# Nanobody mutations against a DUF4911 domain-containing protein

The target is a DUF4911 domain-containing protein from a Deltaproteobacteria bacterium.

Target sequence: MEKTVVFLVRLRKKDDIAFFNFILESYEGLGVSTILDPKEGLVKLEVPEGLEEEAREFLMGLKGEMDLEWSKL

Starting nanobody, numbered sequentially along the chain: QVQLQESGGGLVEAGGSLRLSCLGSGLTLSDYLMGWFRQAPGKEREFVASINSSGSRTNYADSVKGRFTISRDNAKNTVYLQMSSLKPEDTAVYYCAGVNSGTNFVWGQGTQVTVSS

Predicted starting complex, target first:
């Protein structure tokens, strides 16, 4: 049975949603994003359980690039 | 020390209504994007609804549109979730959450909602 871990992500600038998704796509198979609130920049990131650490590194790296906060669900 | 405190959960029959409250303590919620999330047993925590700092904009998960209403009373430092037409699949622990510029997410401890058939 495949399990996922889910991250809640807030992008302070709504224009960064497209940038976030573009960068996420370059990490083949890392995860799937879903926009929860487009005007407030609230996004869900679902990753396979075995890739949780990779997802944390991805989010931490992006936090240095854009105004981003996140919380594991 | 608890910064967000949910209340109003309980047992309710299908088709019934329930109002959840989320009280801010040590936080000025009018500065926060606020939301409700829920987690059913064995499932991941999922988005239910969000409301911007002024209360002028709301957003909902498709599964609750038309049945749930998020609102806020900034004078009382409180966010609400009015739930109507409840279904057994709405059974979950409901969490209040908030985020402000320059802060990480803040989470409440959750309140149990159980909908019996």
């Amino acid at each position: 049975m495949e399990k996922t871990v889910v991250f809640l992500v807030r992008l302070r600038k709504k224009d960064d949603i497209a940038f976030f998704n573009f960068i996420l796509e370059s990490y083949e198979g890392l995860g799937v994003s879903t926009i929860l609130d487009p005007k407030e920049g609230l996004v869900k990131l679902e990753v396979p359980e075995g890739l949780e650490e990779e997802a944390r590194e991805f989010l931490m790296g992006l936090k240095g690039e854009m105004d981003l906060e996140w919380s594991k669900l | 020390q608890v910064q967000l405190q949910e209340s109003g959960g309980g047992l309710v029959e299908a088709g019934g209504s329930l109002r959840l409250s989320c009280l801010g303590s040590g936080l000025t919620l009018s500065d926060y994007l606020m939301g409700w999330f829920r987690q059913a047993p064995g499932k991941e925590r999922e988005f239910v609804a969000s409301i911007n700092s002024s209360g002028s904009r709301t957003n909902y998960a498709d599964s609750v549109k038309g049945r749930f209403t998020i609102s806020r009373d900034n004078a009382k430092n409180t966010v609400y979730l009015q739930m109507s037409s409840l279904k057994p699949e709405d059974t979950a622990v409901y969490y209040c959450a908030g985020v402000n510029s320059g802060t990480n997410f803040v989470w409440g401890q959750g309140t149990q909602v159980t909908v019996s058939s």

All structures and binding outcomes here come from computed models of the interface, not from measurements.

## Trial 1: Asn52His, Arg57Ile, Ser101Ile, Gly102Arg

These four mutations are predicted to destabilize the complex. In the parent sequence, CDR2 Arg57 forms a salt bridge with target Asp37, and CDR3 Ser101 rests against target Arg12. Binder Asn52 and Gly102 only graze target Glu40 and Glu69. Both isoleucines bring hydrocarbon to charged surroundings, a possible mismatch, but the variant cannot be placed reliably and its contacts are unknown.

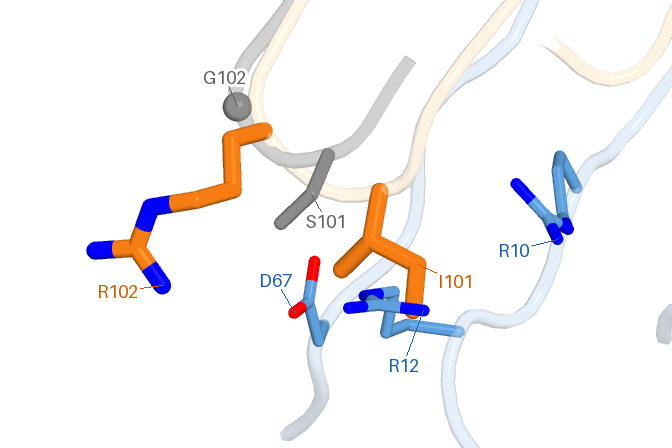
Ser101Ile and Gly102Arg overlaid on the parent pose near target Arg10, Arg12 and Asp67, with old side chains gray, new ones orange and target residues blue. Here and below, any dashes link polar atoms that lie close in one sampled model; only those that persist from model to model count as bonds in the text.

## Trial 2: Thr103Ser, Phe105His

Predicted binding is reduced by this CDR3 pair, and the model finds no dependable pose. Binder Thr103 hardly reaches target Glu69, whereas Phe105 packs against target Leu8, Arg10, Leu42, Glu69, Trp70 and Ser71. A smaller, more polar histidine may cover this partly hydrophobic patch less well.

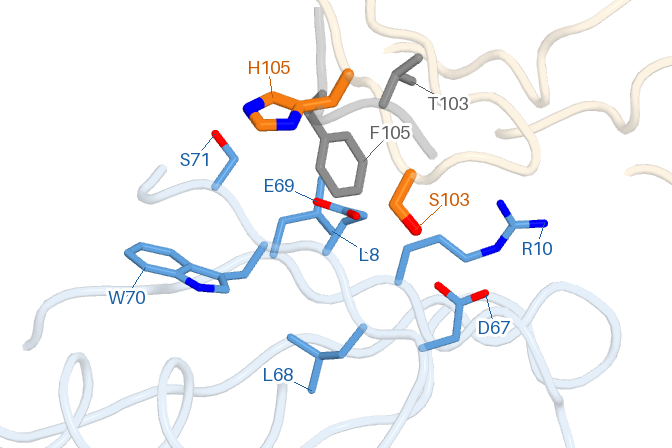
Phe105His and Thr103Ser on the parent pose, with target Leu8, Arg10, Glu69 and Trp70.

## Trial 3: Leu33Phe, Asn104Ser

The pair is computed to be unfavorable. CDR1 Leu33 lies against target Arg10 and Glu40, while CDR3 Asn104 just brushes target Glu69. A rigid ring may fit the leucine's space poorly, though the variant's position is too uncertain to show this.

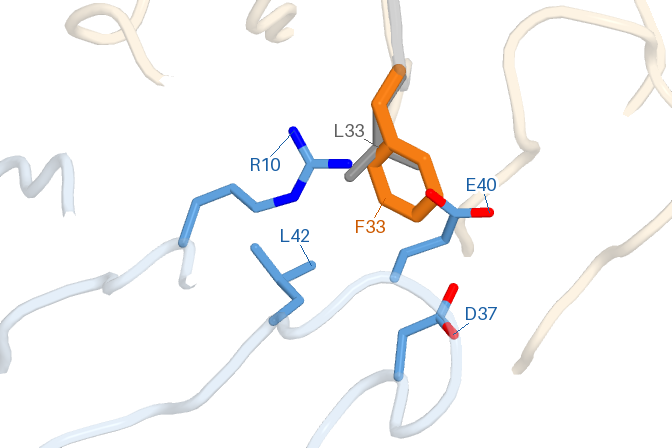
Leu33Phe overlaid near target Arg10, Asp37, Glu40 and Leu42.

## Trial 4: Arg57Trp, Asn59Ile

Together these CDR2 mutations are predicted to destabilize the complex. Tryptophan cannot keep the Arg57 salt bridge to target Asp37, nor isoleucine the Asn59 hydrogen bond to the backbone of target Leu36. No trustworthy pose emerges, so it is unclear whether the lost bonds or the new shapes matter.

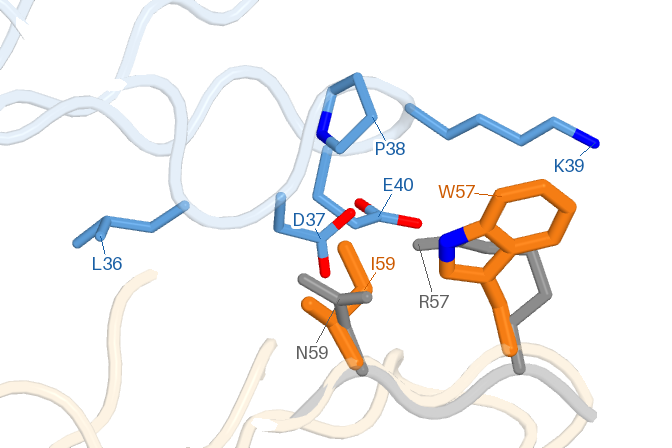
Arg57Trp and Asn59Ile on the parent pose, beside target Leu36 through Glu40.

## Trial 5: Ser50Ile, Ser101Glu, Thr103Tyr, Phe105Val

With these mutations, predicted binding is reduced and the binder's placement is unresolved. Isoleucine removes the CDR2 Ser50 hydroxyl that bonds to target Asp37, and valine is much smaller than the broadly packed Phe105 ring. Binder Glu101 could in principle pair with target Arg12, but any benefit is hidden in this combination.

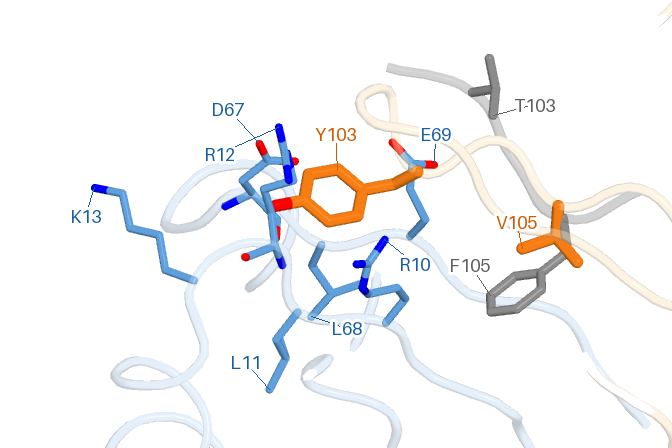
Phe105Val and Thr103Tyr overlaid near target Arg10, Arg12, Asp67 and Glu69.

## Trial 6: Leu33Met, Asn52Lys

This combination is computed to be unfavorable. Methionine keeps binder position 33 hydrophobic but changes the shape presented to target Arg10 and Glu40. Binder Lys52 might be expected to suit nearby Glu40, yet no convincing pose results, and the parent contacts do not explain why.

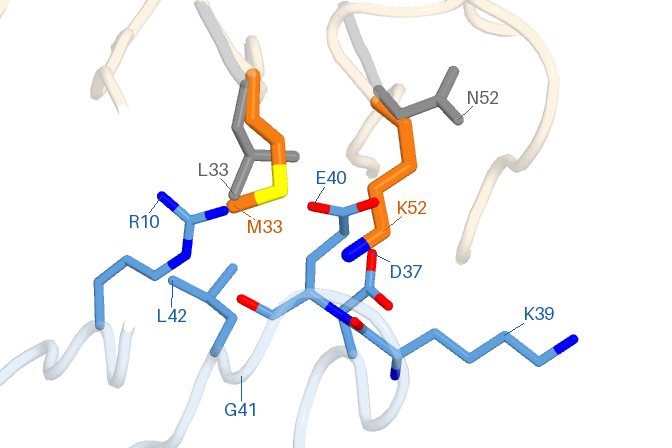
Leu33Met and Asn52Lys on the parent pose, with target Arg10, Lys39 and Glu40.

## Trial 7: Leu33Ser, Asn59Trp, Val99Phe, Thr103Lys

The set is predicted to destabilize the complex, leaving no reliable arrangement. Binder Leu33 and CDR3 Val99 both lean on target Arg10, so shrinking one and enlarging the other may disturb that fit. Tryptophan also adds considerable bulk where binder Asn59 meets target Leu36 and Asp37.

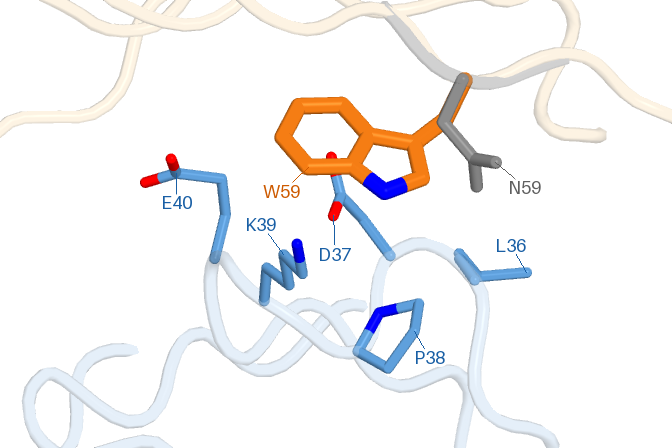
Asn59Trp overlaid beside target Leu36, Asp37 and Pro38.

## Trial 8: Thr103Phe, Phe105Leu

Predicted binding is reduced, and the pose is uncertain. Leucine preserves hydrophobicity at binder position 105 but lacks the flat face that phenylalanine offers target Leu8, Arg10 and Trp70. A ring at position 103, on the fringe near target Glu69, apparently does not compensate.

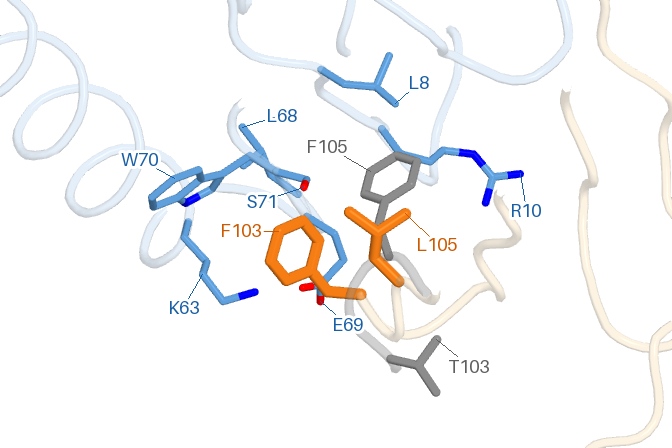
Phe105Leu and Thr103Phe on the parent pose, with target Leu8, Arg10, Glu69 and Trp70.

## Trial 9: Ser101Thr, Gly102Met, Thr103Arg, Phe105Trp

These CDR3 mutations are computed to be unfavorable, with no credible docking. Tryptophan keeps binder position 105 aromatic but may be too large for the site around target Leu8 and Trp70. Replacing binder Gly102, near target Glu69, could also restrict the loop's backbone. The effects cannot be separated.

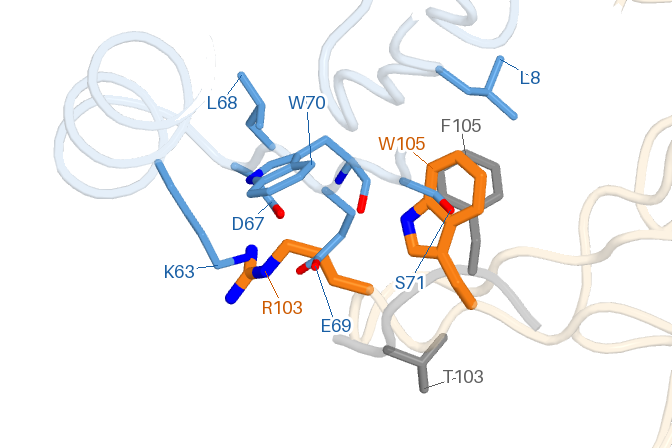
Phe105Trp and Thr103Arg overlaid near target Leu8, Asp67, Glu69 and Trp70.

## Trial 10: Leu33Glu, Thr103Lys

The two mutations are predicted to destabilize the complex. Binder Glu33 would face both attractive target Arg10 and repulsive Glu40, where leucine packs without a charge. Binder Lys103 could complement target Glu69, but the model offers no firm pose to support that pairing.

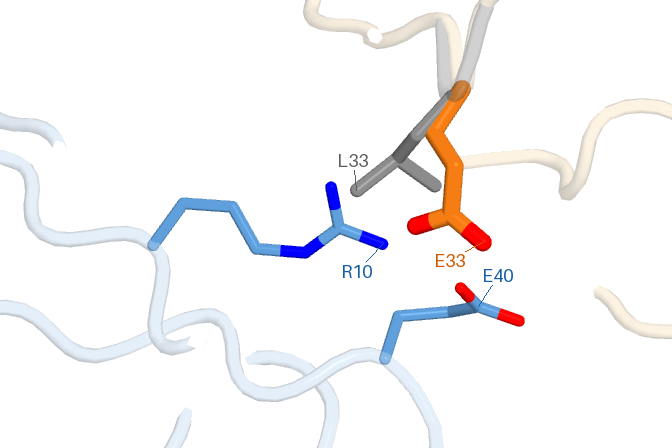
Leu33Glu on the parent pose, with target Arg10 and Glu40.

## Trial 11: Val99Tyr, Gly102Arg

For this CDR3 pair, predicted binding is reduced. Compact binder Val99 packs against target Arg10, and Gly102 skims target Glu69. Two large side chains may crowd the loop here, although their modelled positions are unreliable.

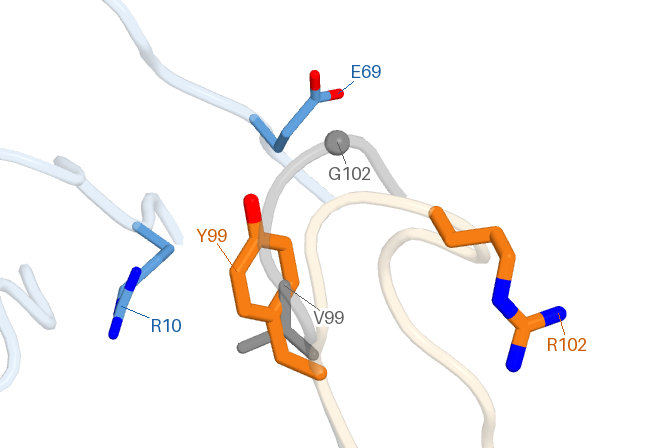
Val99Tyr and Gly102Arg with target Arg10 and Glu69.

## Trial 12: Leu33Asp, Ser50Ile

This variant is computed to be unfavorable and lacks a well-defined pose. Aspartate replaces the binder's Leu33 packing with a negative charge near target Glu40. Isoleucine cannot donate the hydrogen bond that binder Ser50 gives target Asp37. Either could account for the result.

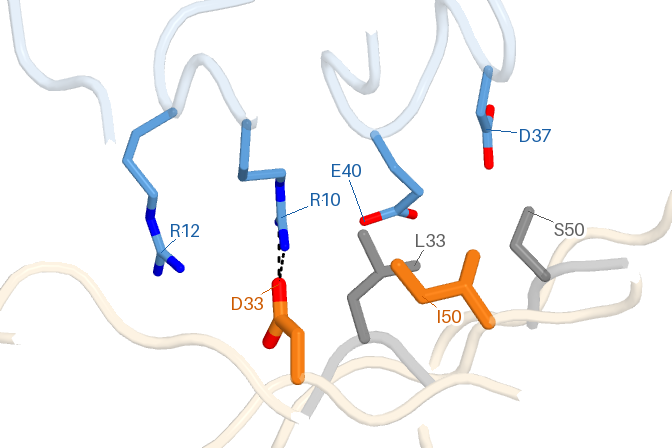
Leu33Asp and Ser50Ile with target Arg10, Asp37 and Glu40.

## Trial 13: Asn52Arg, Ser101Pro

Combining these mutations is predicted to destabilize the complex. Proline may constrain CDR3 where Ser101 meets target Arg12, and arginine greatly lengthens the CDR2 side chain near target Glu40. With the binder's orientation in doubt, both explanations are tentative.

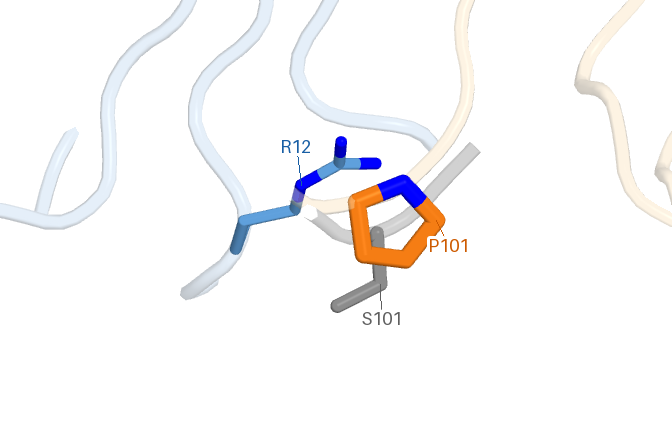
Ser101Pro beside target Arg12.

## Trial 14: Arg57Lys, Asn59Asp

Predicted binding is reduced despite the similar shapes, and no pose is dependable. Lysine retains a positive charge at binder position 57, near both target Asp37 and Lys39. Binder Asp59 puts a negative charge where asparagine lies against Asp37, so repulsion is a plausible cause.

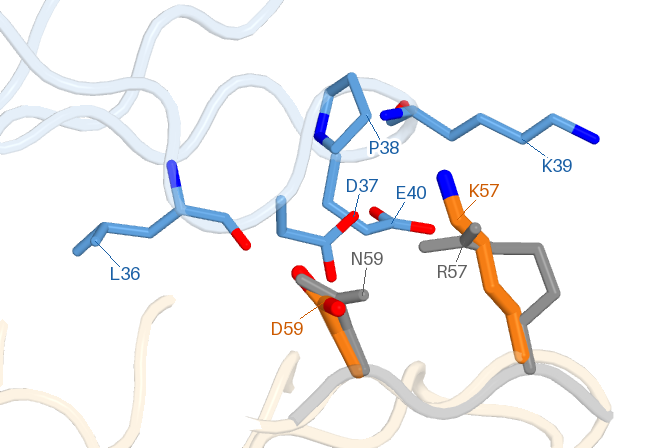
Arg57Lys and Asn59Asp overlaid near target Leu36, Asp37 and Lys39.

## Trial 15: Leu33Phe, Asn52Ser

The pair is computed to be unfavorable, with an unsettled binding orientation. Binder Asn52 has little contact with target Glu40 to lose. Leu33Phe, shared with trial 3, is the likelier cause because it alters packing against target Arg10 and Glu40. The starting nanobody remains the parent sequence.

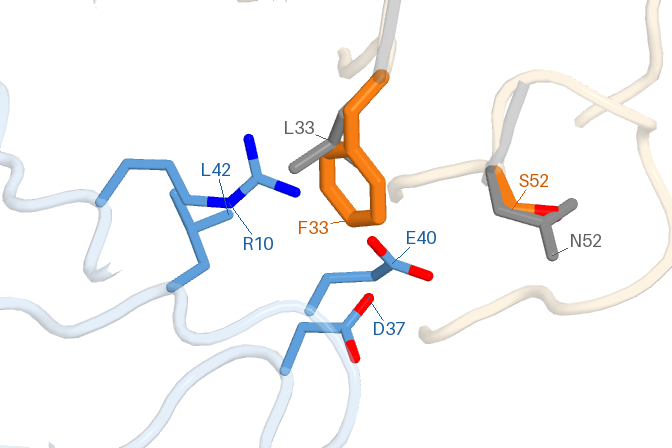
Leu33Phe and Asn52Ser on the parent pose, with target Arg10, Asp37 and Glu40.

## Trial 16: Arg57Ser, Asn59Tyr, Ser101Asp, Thr103Asn

These four mutations are predicted to stabilize the complex by a large margin. Binder Asp101 keeps the packing against target Arg12 and adds a salt bridge to it. Tyr59 gives up asparagine's backbone hydrogen bond but lays its ring against target Leu36, Asp37 and Pro38.

Binder Ser57 only grazes target Lys39, shedding both the salt bridge to Asp37 and the like-charge contact with Lys39. Binder Asn103 stays peripheral to target Glu69, and framework Glu44 loses its hydrogen bond to target Thr4.

The Arg57 and Asn59 bonds are therefore dispensable in this combination. New packing and better charge matching may explain the gain, but no single mutation can be credited. All four enter the parent sequence.

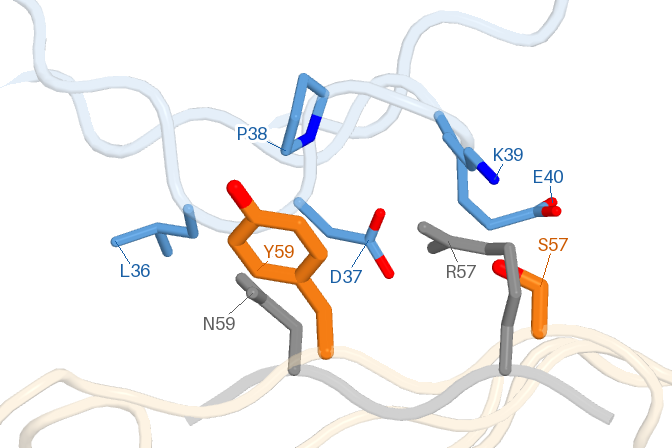
Asn59Tyr and Arg57Ser beside target Leu36, Asp37, Pro38 and Lys39.

## Trial 17: Asn52Ser, Asn104Gly

Predicted binding is improved by this pair. Binder Asn52 packs against target Glu40 in the current parent sequence, and serine does the same. Binder Gly104, like asparagine, scarcely meets target Glu69. These unchanged contacts do not explain the gain, though glycine may let CDR3 settle more easily.

Asn52Ser also appears in trial 15, with a different partner and parent sequence, which shows why a grouped result is a weak verdict on one mutation. Both mutations are carried forward.

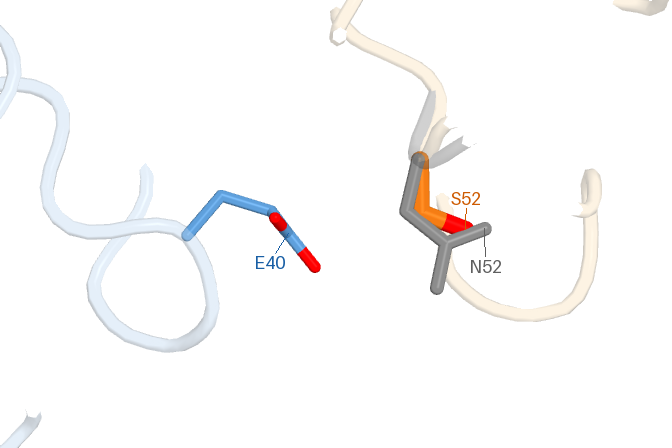
Asn52Ser beside target Glu40.

## Trial 18: Val99Gln, Asn100Asp

This CDR3 pair is computed to be favorable. Binder Gln99 keeps the contacts that valine now makes with target Arg10 and Glu69, and adds a hydrogen bond to Arg10. Its flexible, polar side chain may suit this charged site better than the rings tried earlier.

Binder position 100 shifts from brushing target Glu69 to brushing Arg12, a better charge match for aspartate. In the framework, Arg45 gains contact with target Leu73, and Glu44 no longer sits near the like charge of target Glu46. The two mutations' contributions are not isolated, and both are kept.

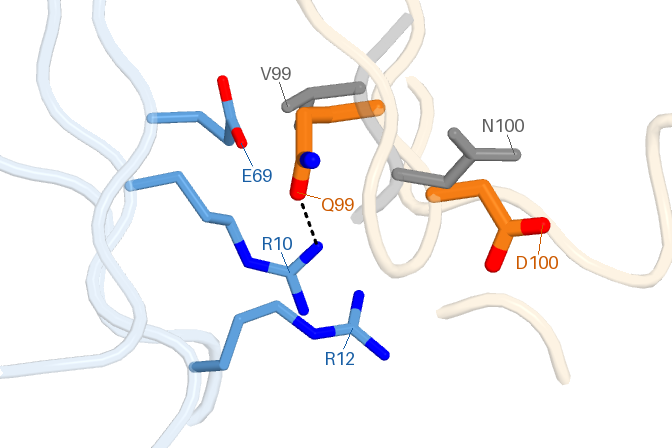
Val99Gln and Asn100Asp with target Arg10, Arg12 and Glu69.

## Final design

The best design is the trial 18 variant, with a confidently modelled interface and greatly improved predicted binding over the start. It carries Asn52Ser, Arg57Ser, Asn59Tyr, Val99Gln, Asn100Asp, Ser101Asp, Thr103Asn and Asn104Gly.

Final sequence: QVQLQESGGGLVEAGGSLRLSCLGSGLTLSDYLMGWFRQAPGKEREFVASISSSGSSTYYADSVKGRFTISRDNAKNTVYLQMSSLKPEDTAVYYCAGQDDGNGFVWGQGTQVTVSS

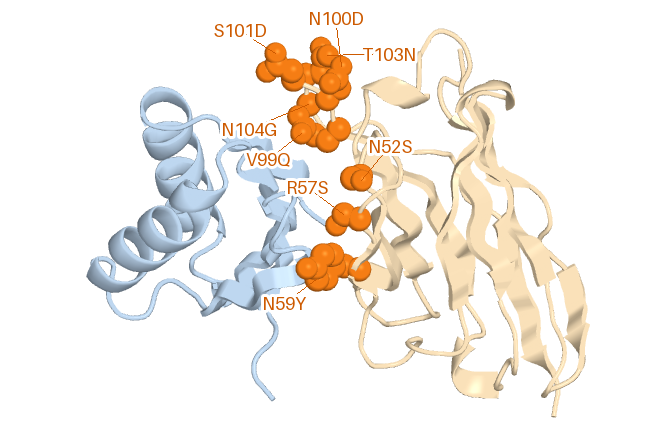
The final complex, with the target pale blue, the binder pale orange and side chains that differ from the start as orange spheres.

## What the target wants from a binder

The predictions favor hydrophobic cover for the target's strands. Binder Phe105 spans Leu8, Arg10, Leu42 and Glu69 through Ser71. In the framework, Phe37 and Trp107 meet target Leu8, Phe47 meets Leu36 and Leu42, and Trp107 also hydrogen-bonds to Ser71.

Around target Arg10 and Glu40, the models favor binder Leu33 for packing, a hydrogen-bonding Gln99 and a small Ser52. The target's Asp37 to Lys39 stretch appears to suit a hydroxyl at binder position 50, a tyrosine ring at 59 and a small neutral residue at 57. Near target Arg12, aspartates at binder positions 100 and 101 are favored, although the final model shows Asp101 packing there without the earlier salt bridge, and close to the like charge of target Asp67.

The predictions argue against replacing binder Leu33, Ser50, Gly102 or Phe105, and against rings at 99 or long cationic side chains at 52 and 103. Every variant with such a change has reduced predicted binding, but each carries other mutations too, so these cautions remain inferences.